# Mutating a nanobody against a Xanthobacter cupin

The target is the (S)-ureidoglycine aminohydrolase cupin domain-containing protein from Xanthobacter.

Target sequence: MMPMRHRIREAAMTVRSIRFDPRPAVEAASSTTVHEWYQDRTGAFSAGFWASHPCEIAVTYEEDEFCVLIEGTVELTDASGHTETYEAGASFLIPSGFTGTWKSVTAVRKFYVVHLPKAPAAQTSTG

Starting nanobody, numbered sequentially: DVQLVESGGGLVQPGGSLRLSCAASGRDFSRDDYGWFRQAPGKAREFVVAISWSGIIVDAVSLEGRFTISRDNAKNTVYLQINSLRPEDTAVYYCASNVSSGGMTSHQLLALDYWGQGTLVTVSS

The two are predicted to dock like this:
């Protein structure tokens, strides 16, 4: 079974620019694919490609995510019920605190850049 | 290596409720992401709901909020609460996980790499 996630995490001895190679559309009809080409040492900053078959998911973002839609059509609905429709070529940002739905109306492929602040250890106060 | 063992499946009546459990071992549970998927006979495997190590939840809108994920870090266990069961919810339910490296976004929770053997839920008609 082909893995759904690919990462490049070890740095070379020399700090060098990194070429991203856009991957083909989602492999196998049943999967979502992530090809993450860069992640910093903390995991707070990452970039790569994401692809999915048609789907609709409810999301809550703690991250800021910049997107360029490469293929397909997306409907992004916020907490007020307002929907923006994005098509191939569109650039948009989903800011931290966003709550709503992401609908891949068709099969979708996007370039993404994510900033997620370093998470403190999740601690409950019930000792 | 992560090992995932689902339990709690069985026969239930329409309108009923069921709680599935997924016991995880082999890694630091509190740092990993978890999700539930299901596969009905003759159908493709379907995303249900996922929870990140930091508590971000992503769920499939088509399931109308009837499926609630939770995690108990003290017991290394992930739960799926299924309410208002319908015959179309009949499926093998799989627990899945991924090694968190930080930076796991809401969309990446749909691409989990490790899978349990599944537990069968049958909703009688």
């Amino acid at each position: 079974m082909m893995p759904m996630r690919h990462r490049i995490r070890e740095a070379a001895m020399t700090v060098r620019s990194i070429r991203f190679d856009p991957r083909p559309a989602v492999e196998a009809a049943s999967s979502t694919t992530v090809h993450e080409w860069y992640q910093d040492r903390t995991g707070a900053f990452s970039a790569g490609f994401w692809a999915s078959h048609p789907c609709e998911i409810a999301v809550t973002y703690e991250e800021d995510e910049f997107c360029v839609l490469i293929e397909g059509t997306v409907e992004l609905t916020d907490a007020s019920g307002h929907t923006e429709t994005y098509e191939a070529g569109a650039s948009f940002l989903i800011p931290s605190g966003f709550t709503g739905t992401w609908k891949s109306v068709t099969a979708v492929r996007k370039f993404y850049v994510v900033h997620l602040p370093k998470a403190p250890a999740a601690q409950t106060s019930t000792g | 290596d992560v090992q995932l063992v689902e339990s709690g499946g069985g026969l239930v009546q329409p309108g009923g409720s069921l709680r599935l459990s997924c016991a995880a071992s082999g890694r630091d549970f509190s740092r990993d992401d978890y999700g539930w998927f299901r596969q009905a006979p003759g159908k493709a495997r379907e995303f249900v709901v996922a929870i990140s190590w930091s508590g971000i939840i992503v769920d499939a809108v088509s399931l109308e909020g009837r499926f609630t994920i939770s995690r108990d870090n003290a017991k290394n266990t992930v739960y799926l609460q299924i309410n208002s069961l319908r015959p179309e919810d009949t499926a093998v339910y799989y627990c899945a996980s991924n090694v968190s490296s930080g930076g796991m976004t809401s969309h990446q929770l749909l691409a989990l790499d490790y899978w349990g053997q599944g537990t069968l839920v049958t909703v009688s008609s």

All structures and binding effects here are computed, and only experiments could confirm them.

## Trial 1: aspartate 59 to leucine

Binder Asp59, in CDR2, forms a backbone hydrogen bond with target Ala58. With this mutation, the predicted interaction is essentially undisturbed, and the starting design remains the template, the best design so far. Leucine adds packing against Ala58 but keeps the backbone bond, which probably matters more than the side chain.

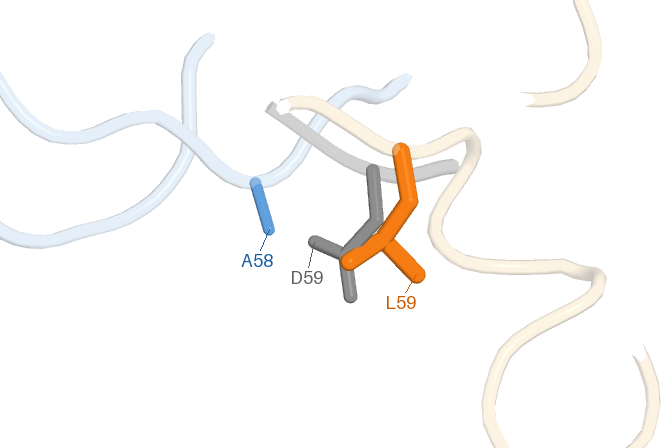
Aspartate 59 to leucine beside target Ala58, with the old side chain gray, the new orange and the target blue. The close-ups each come from a single predicted structure, whose polar contacts are dashed; only those that persist from model to model count as bonds in the text.

## Trial 2: tryptophan 53 to histidine, serine 54 to asparagine, aspartate 113 to threonine

Binder Trp53 rests on target Ala119, while Ser54 grazes target Glu62 and Asp113 grazes target Met4 and Arg5. These mutations weaken predicted binding and are dropped. Neither His53 nor Thr113 holds a steady contact, a loss that may outweigh new backbone bonds from binder Arg45.

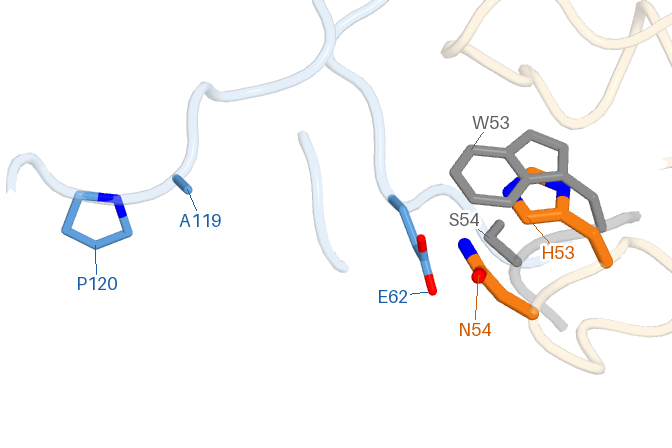
Tryptophan 53 to histidine and serine 54 to asparagine, with target Glu62, Ala119 and Pro120.

## Trial 3: asparagine 98 to glutamate

Binder Asn98, in CDR3, only brushes target Arg5. Bearing glutamate, the binder is predicted to bind more strongly and becomes the template. Glu98 packs against Arg5, whose positive charge plausibly favors an acidic neighbor. Binder Asp113 also engages target Pro3 and Met4, and binder His107 gains a hydrogen bond to target Glu65.

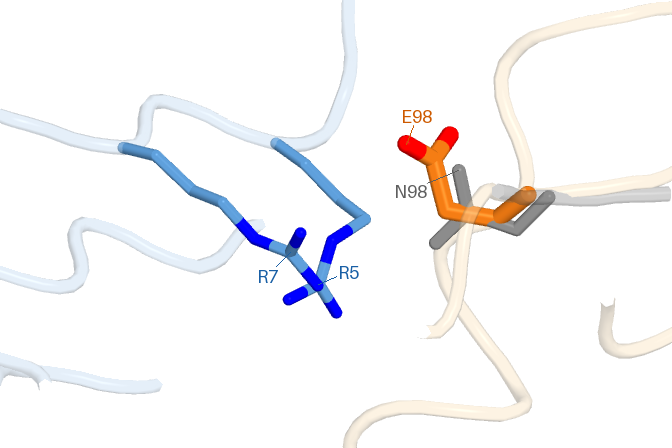
Asparagine 98 to glutamate, with target Arg5 and Arg7.

## Trial 4: glutamate 98 to arginine, serine 100 to alanine, leucine 112 to proline

Binder Glu98 lies against target Arg5, while Ser100 and Leu112 skim target Pro120 and Met4, respectively. The mutations are expected to make a looser binder than the template, which stands. Arg98 forms a salt bridge with target Glu36, but the pose shifts and binder Met104 and Gln108 lose packing, perhaps outweighing that gain.

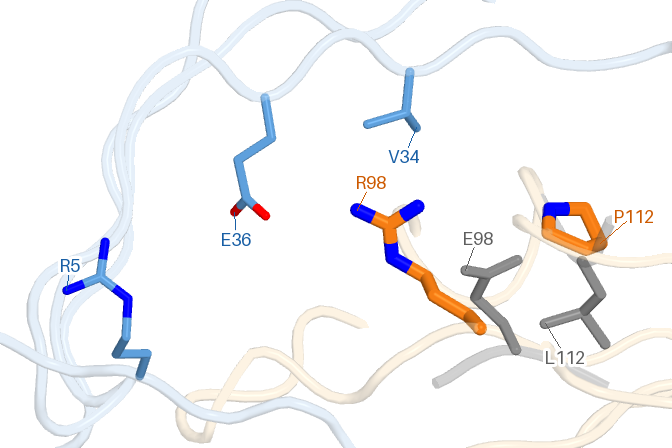
Glutamate 98 to arginine and leucine 112 to proline, with target Arg5, Val34 and Glu36.

## Trial 5: isoleucine 57 to valine, serine 100 to threonine, leucine 112 to glutamine

Binder Ile57, Ser100 and Leu112 make only glancing contacts, with target Ala58, Thr60, Pro120 and Met4. Due to these mutations, the modelled interaction is severely undermined, and they are discarded. Thr100 meets target Gln39, but the binder shifts and loses contacts with target Arg5, Arg7 and Thr101. No single mutation can be blamed.

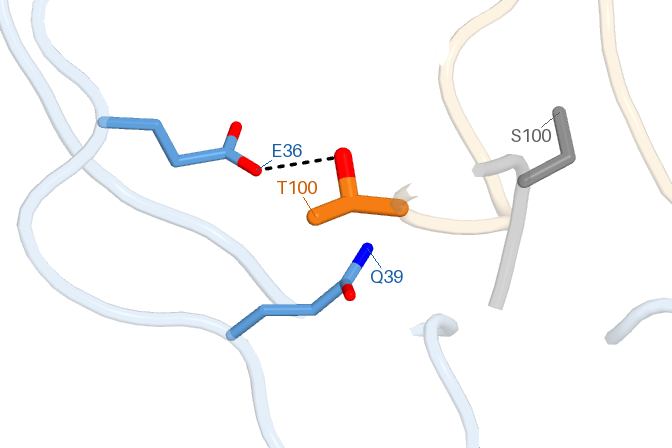
Serine 100 to threonine near target Glu36 and Gln39, with the old binder laid onto the new pose.

## Trial 6: isoleucine 56 to threonine, valine 99 to leucine, glycine 103 to leucine

Binder Ile56 rests on target Glu62, Val99's backbone bonds to target Arg7, and Gly103 lies near target Gln39 and Gly43. The mutations greatly weaken predicted binding and are dropped. Thr56 hydrogen-bonds to Glu62, but binder residues 99 and 101 both release Arg7. Leucine at 103 may crowd the loop.

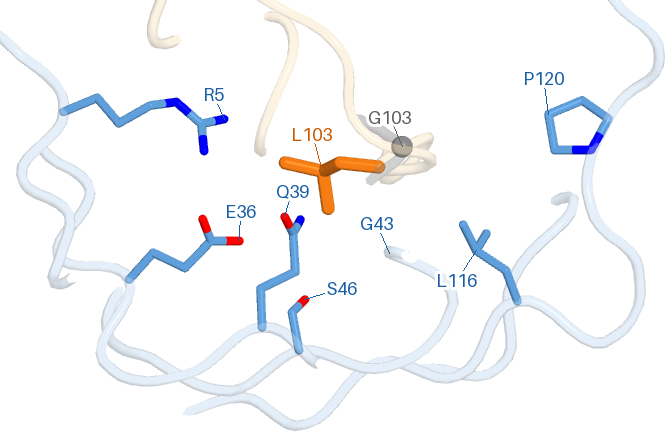
Glycine 103 to leucine, with target residues including Glu36, Gln39, Gly43 and Leu116.

## Trial 7: isoleucine 56 to tyrosine, serine 106 to asparagine, glutamine 108 to glutamate

Binder Ile56 contacts target Glu62, Ser106 hydrogen-bonds to target Thr60 and Glu63, and Gln108 to target Arg5, Glu36 and Tyr112. Bearing these substitutions, the binder is predicted to bind far less strongly, so the template stays. No reliable pose emerges, though repulsion between Glu108 and target Glu36 is one possible cause.

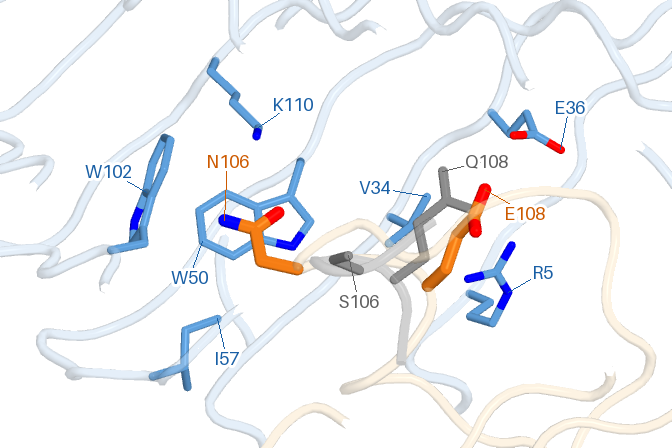
Serine 106 to asparagine and glutamine 108 to glutamate, laid onto the earlier pose, with target residues including Arg5, Glu36 and Trp50.

## Trial 8: histidine 107 to glutamine

Binder His107 packs against target Trp50 and Trp102 and hydrogen-bonds to target Tyr61, Glu65 and Lys110. Glutamine is expected to make a tighter binder than the template and is carried forward. It keeps all these contacts except the Glu65 bond. A flexible amide may fit more comfortably than a ring, but the contacts alone do not explain the gain.

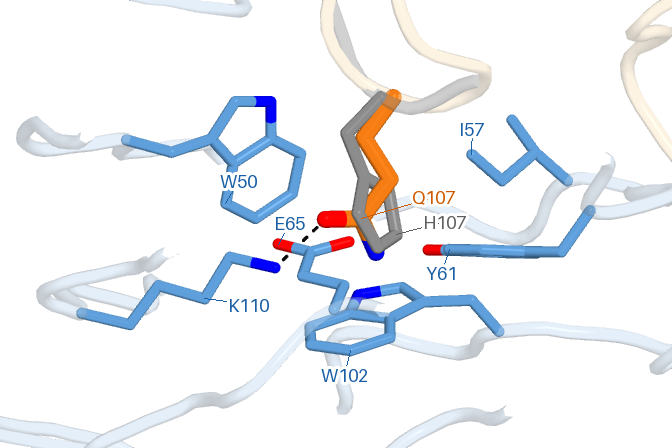
Histidine 107 to glutamine, with target residues including Trp50, Tyr61, Trp102 and Lys110.

## Trial 9: glycine 102 to leucine

Binder Gly102 lightly touches target Gln39 and Gly43. Due to leucine, the predicted interaction is badly undermined, and glycine stays. The variant cannot be placed reliably, suggesting that the loop needs glycine's small size or backbone freedom.

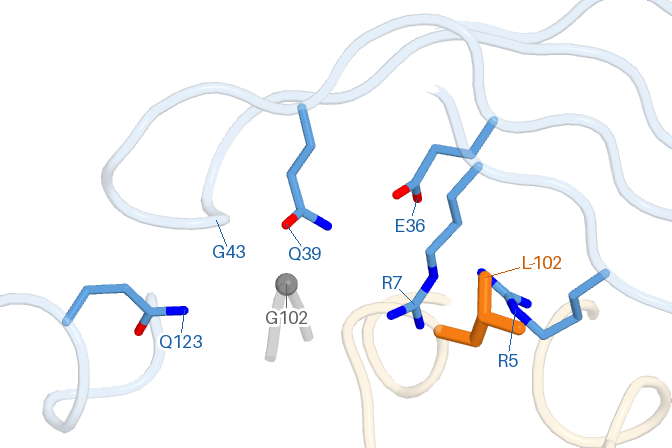
Glycine 102 to leucine, laid onto the earlier pose, with target residues including Gln39 and Gly43.

## Trial 10: isoleucine 57 to phenylalanine, leucine 112 to proline, aspartate 113 to threonine

Binder Ile57 and Leu112 brush target Ala58 and Met4, while Asp113 packs against target Pro3 and Met4 and bonds to the backbone of Met4 and Arg5. The mutations sharply weaken computed binding and are discarded. Pro112 and Thr113 lack steady contacts, so losing hold of the target's N-terminal segment is a likely cause.

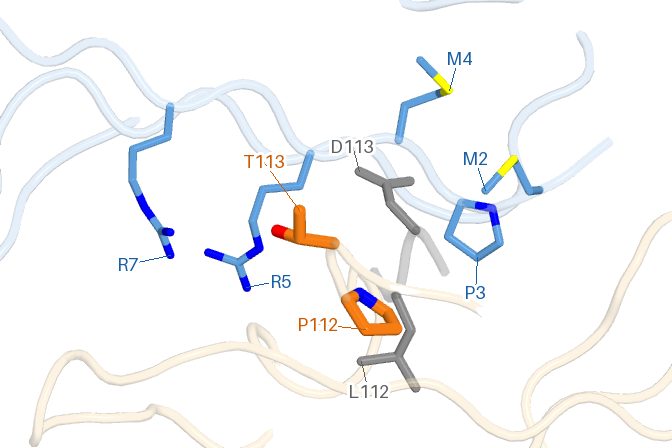
Aspartate 113 to threonine and leucine 112 to proline, with target residues including Pro3, Met4 and Arg5.

## Trial 11: leucine 112 to valine

Binder Leu112 scarcely reaches target Met4. Bearing valine, the binder is predicted to bind much less strongly, and leucine stays. There is no dependable pose, and so slight a contact cannot explain the loss. Valine's branching near the backbone may distort CDR3.

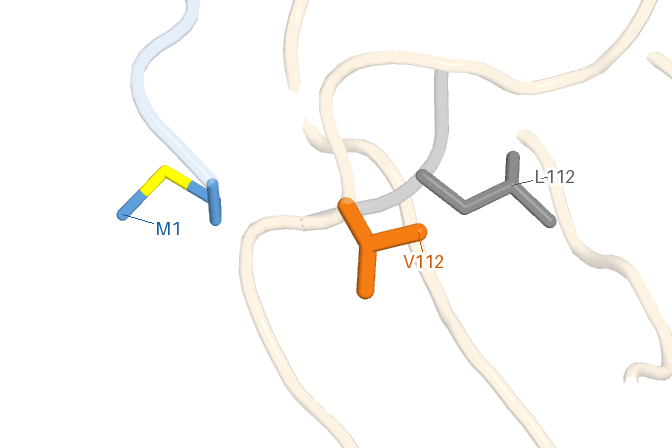
Leucine 112 to valine, with target Met1.

## Trial 12: valine 99 to glutamate

Binder Val99 has no lasting target contact in this template. Glutamate is expected to make the binder neither tighter nor looser and is not kept. Both Glu99 and Glu98 now form salt bridges with target Arg7, but the cost of stripping water from these charges may cancel the benefit.

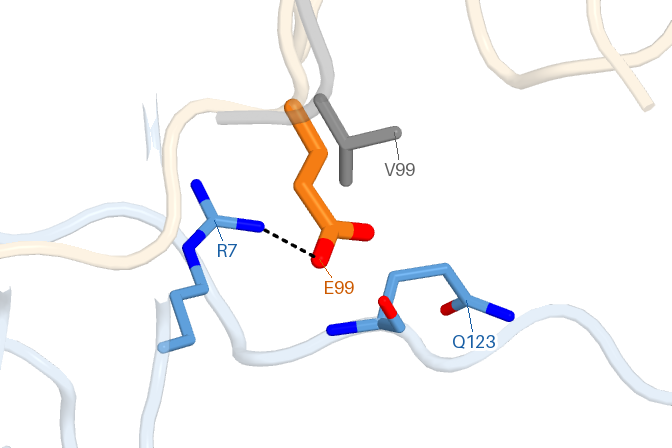
Valine 99 to glutamate, with target Arg7 and Gln123.

## Trial 13: methionine 104 to lysine, threonine 105 to serine, serine 106 to proline

Binder Met104 rests on target Arg5, and Thr105 on target Glu63 and Val114. Ser106 packs against target Val59 and Tyr61 and bonds to Thr60 and Glu63. Due to these mutations, the predicted interaction is reinforced, and all three enter the template.

Pro106 keeps the packing without the hydrogen bonds, and Ser105 touches only lightly. Lys104's backbone bonds to target Glu63, although its charge lies near the similarly charged Arg5. Proline may stiffen the loop favorably, but the individual contributions cannot be separated.

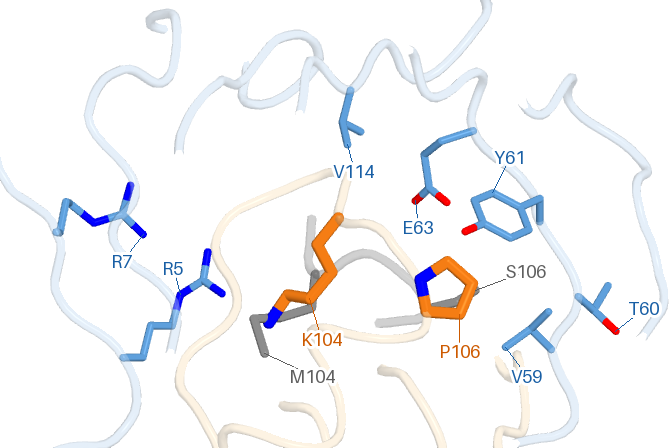
Serine 106 to proline and methionine 104 to lysine, with target residues including Arg5, Val59, Tyr61 and Glu63.

## Trial 14: serine 101 to leucine, glycine 103 to arginine, leucine 110 to methionine

The backbones of binder Ser101 and Gly103 bond to target Gln39 and Gly43, and Leu110 sits on target Thr32 and Ile57. The mutations greatly weaken predicted binding and are dropped. The pose is uncertain; as in trial 6, replacing Gly103 may crowd the loop, though neither trial isolates it.

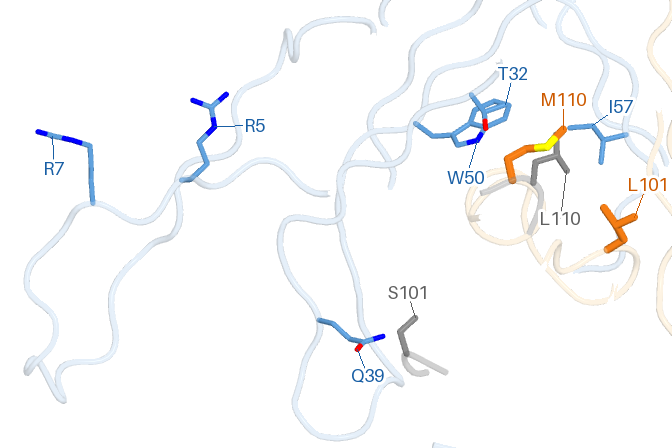
Leucine 110 to methionine and serine 101 to leucine, with target residues including Thr32, Gln39 and Ile57.

## Trial 15: serine 101 to threonine

Binder Ser101 bonds through its backbone to target Gln39. Bearing threonine, the binder has about the same predicted strength, so the template stands. Thr101 also hydrogen-bonds to Gln39, suggesting that either small hydroxyl residue serves.

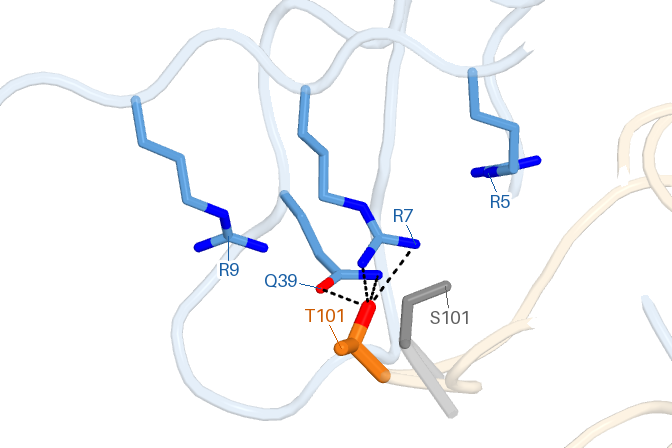
Serine 101 to threonine, with target Arg5, Arg7, Arg9 and Gln39.

## Trial 16: serine 101 to tryptophan, lysine 104 to histidine, glutamine 108 to tryptophan

Binder Ser101, Lys104 and Gln108 bond to target Gln39, Glu63 and Arg5, respectively, and Gln108 also packs against target Val34 and Tyr112. The mutations are expected to make a looser binder than the template and are not kept. Both tryptophans add packing, including against target Glu36, so the contacts offer little explanation. Covering charged residues with large rings may be costly.

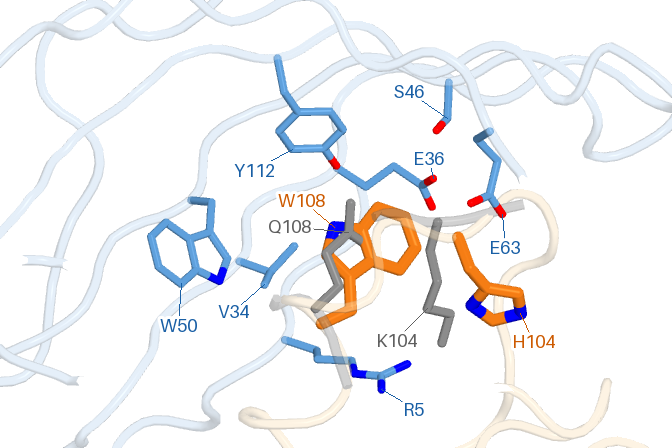
Glutamine 108 to tryptophan and lysine 104 to histidine, with target residues including Val34, Glu36, Glu63 and Tyr112.

## Trial 17: isoleucine 56 to valine

Binder Ile56 lies against target Thr60 and Glu62. With valine, the modelled interaction is essentially undisturbed, and the template stays. Val56 keeps both contacts, so isoleucine's extra carbon appears dispensable.

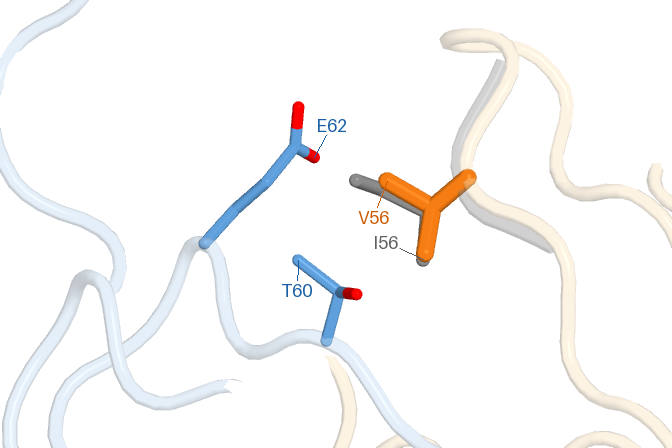
Isoleucine 56 to valine, with target Thr60 and Glu62.

## Trial 18: serine 54 to leucine, glutamate 98 to phenylalanine, aspartate 113 to tyrosine

Binder Ser54 hydrogen-bonds to target Glu62, Glu98 contacts target Arg5, and Asp113 holds the target backbone at Met4 and Arg5. The mutations drastically weaken predicted binding and are discarded. No trustworthy pose results, plausibly because bulky, uncharged groups replace polar partners of the target.

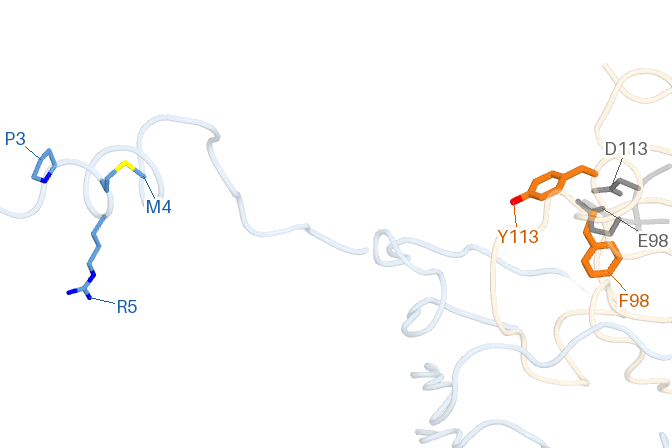
Aspartate 113 to tyrosine and glutamate 98 to phenylalanine, with target Pro3, Met4 and Arg5.

## What the target wants

The best design comes from trial 13 and is predicted to bind far better than the start. It combines asparagine 98 to glutamate, methionine 104 to lysine, threonine 105 to serine, serine 106 to proline and histidine 107 to glutamine, in a confidently modelled interface.

Final sequence: DVQLVESGGGLVQPGGSLRLSCAASGRDFSRDDYGWFRQAPGKAREFVVAISWSGIIVDAVSLEGRFTISRDNAKNTVYLQINSLRPEDTAVYYCASEVSSGGKSPQQLLALDYWGQGTLVTVSS

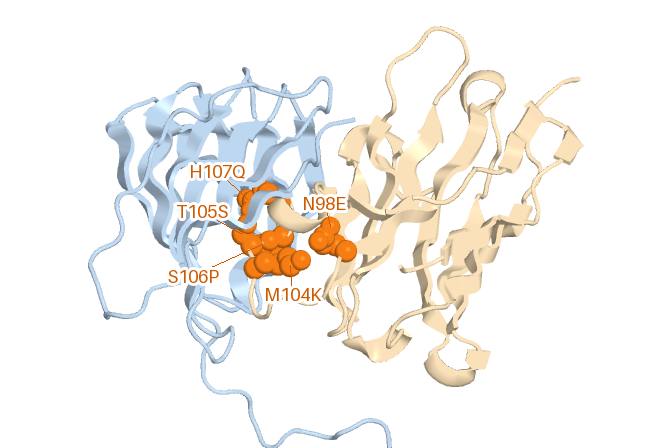
The final complex, with the target pale blue, the binder pale orange and the mutated side chains as orange spheres.

The predictions favor an interface carried mainly by CDR3. They prefer glutamine at binder position 107, against target Trp50 and Trp102, and acidic residues at 98 and 113, beside the target's N-terminal segment. Binder Lys104, Ser105 and Pro106 are favored as a set, alongside the retained Gln108 and Leu110. Binder residues 59 and 61 add backbone pairing with a target strand, while hydrophobic Phe47 and Val58 cover target Ile57.

Binder positions 56, 59, 99 and 101 tolerate the single changes tried, without predicted gain. The predictions disfavor leucine at 102 and valine at 112, although the original residues hardly contact the target. Less certainly, since the evidence comes from combined mutations, they disfavor bulk at 103 or 108 and loss of the acids at 98 and 113.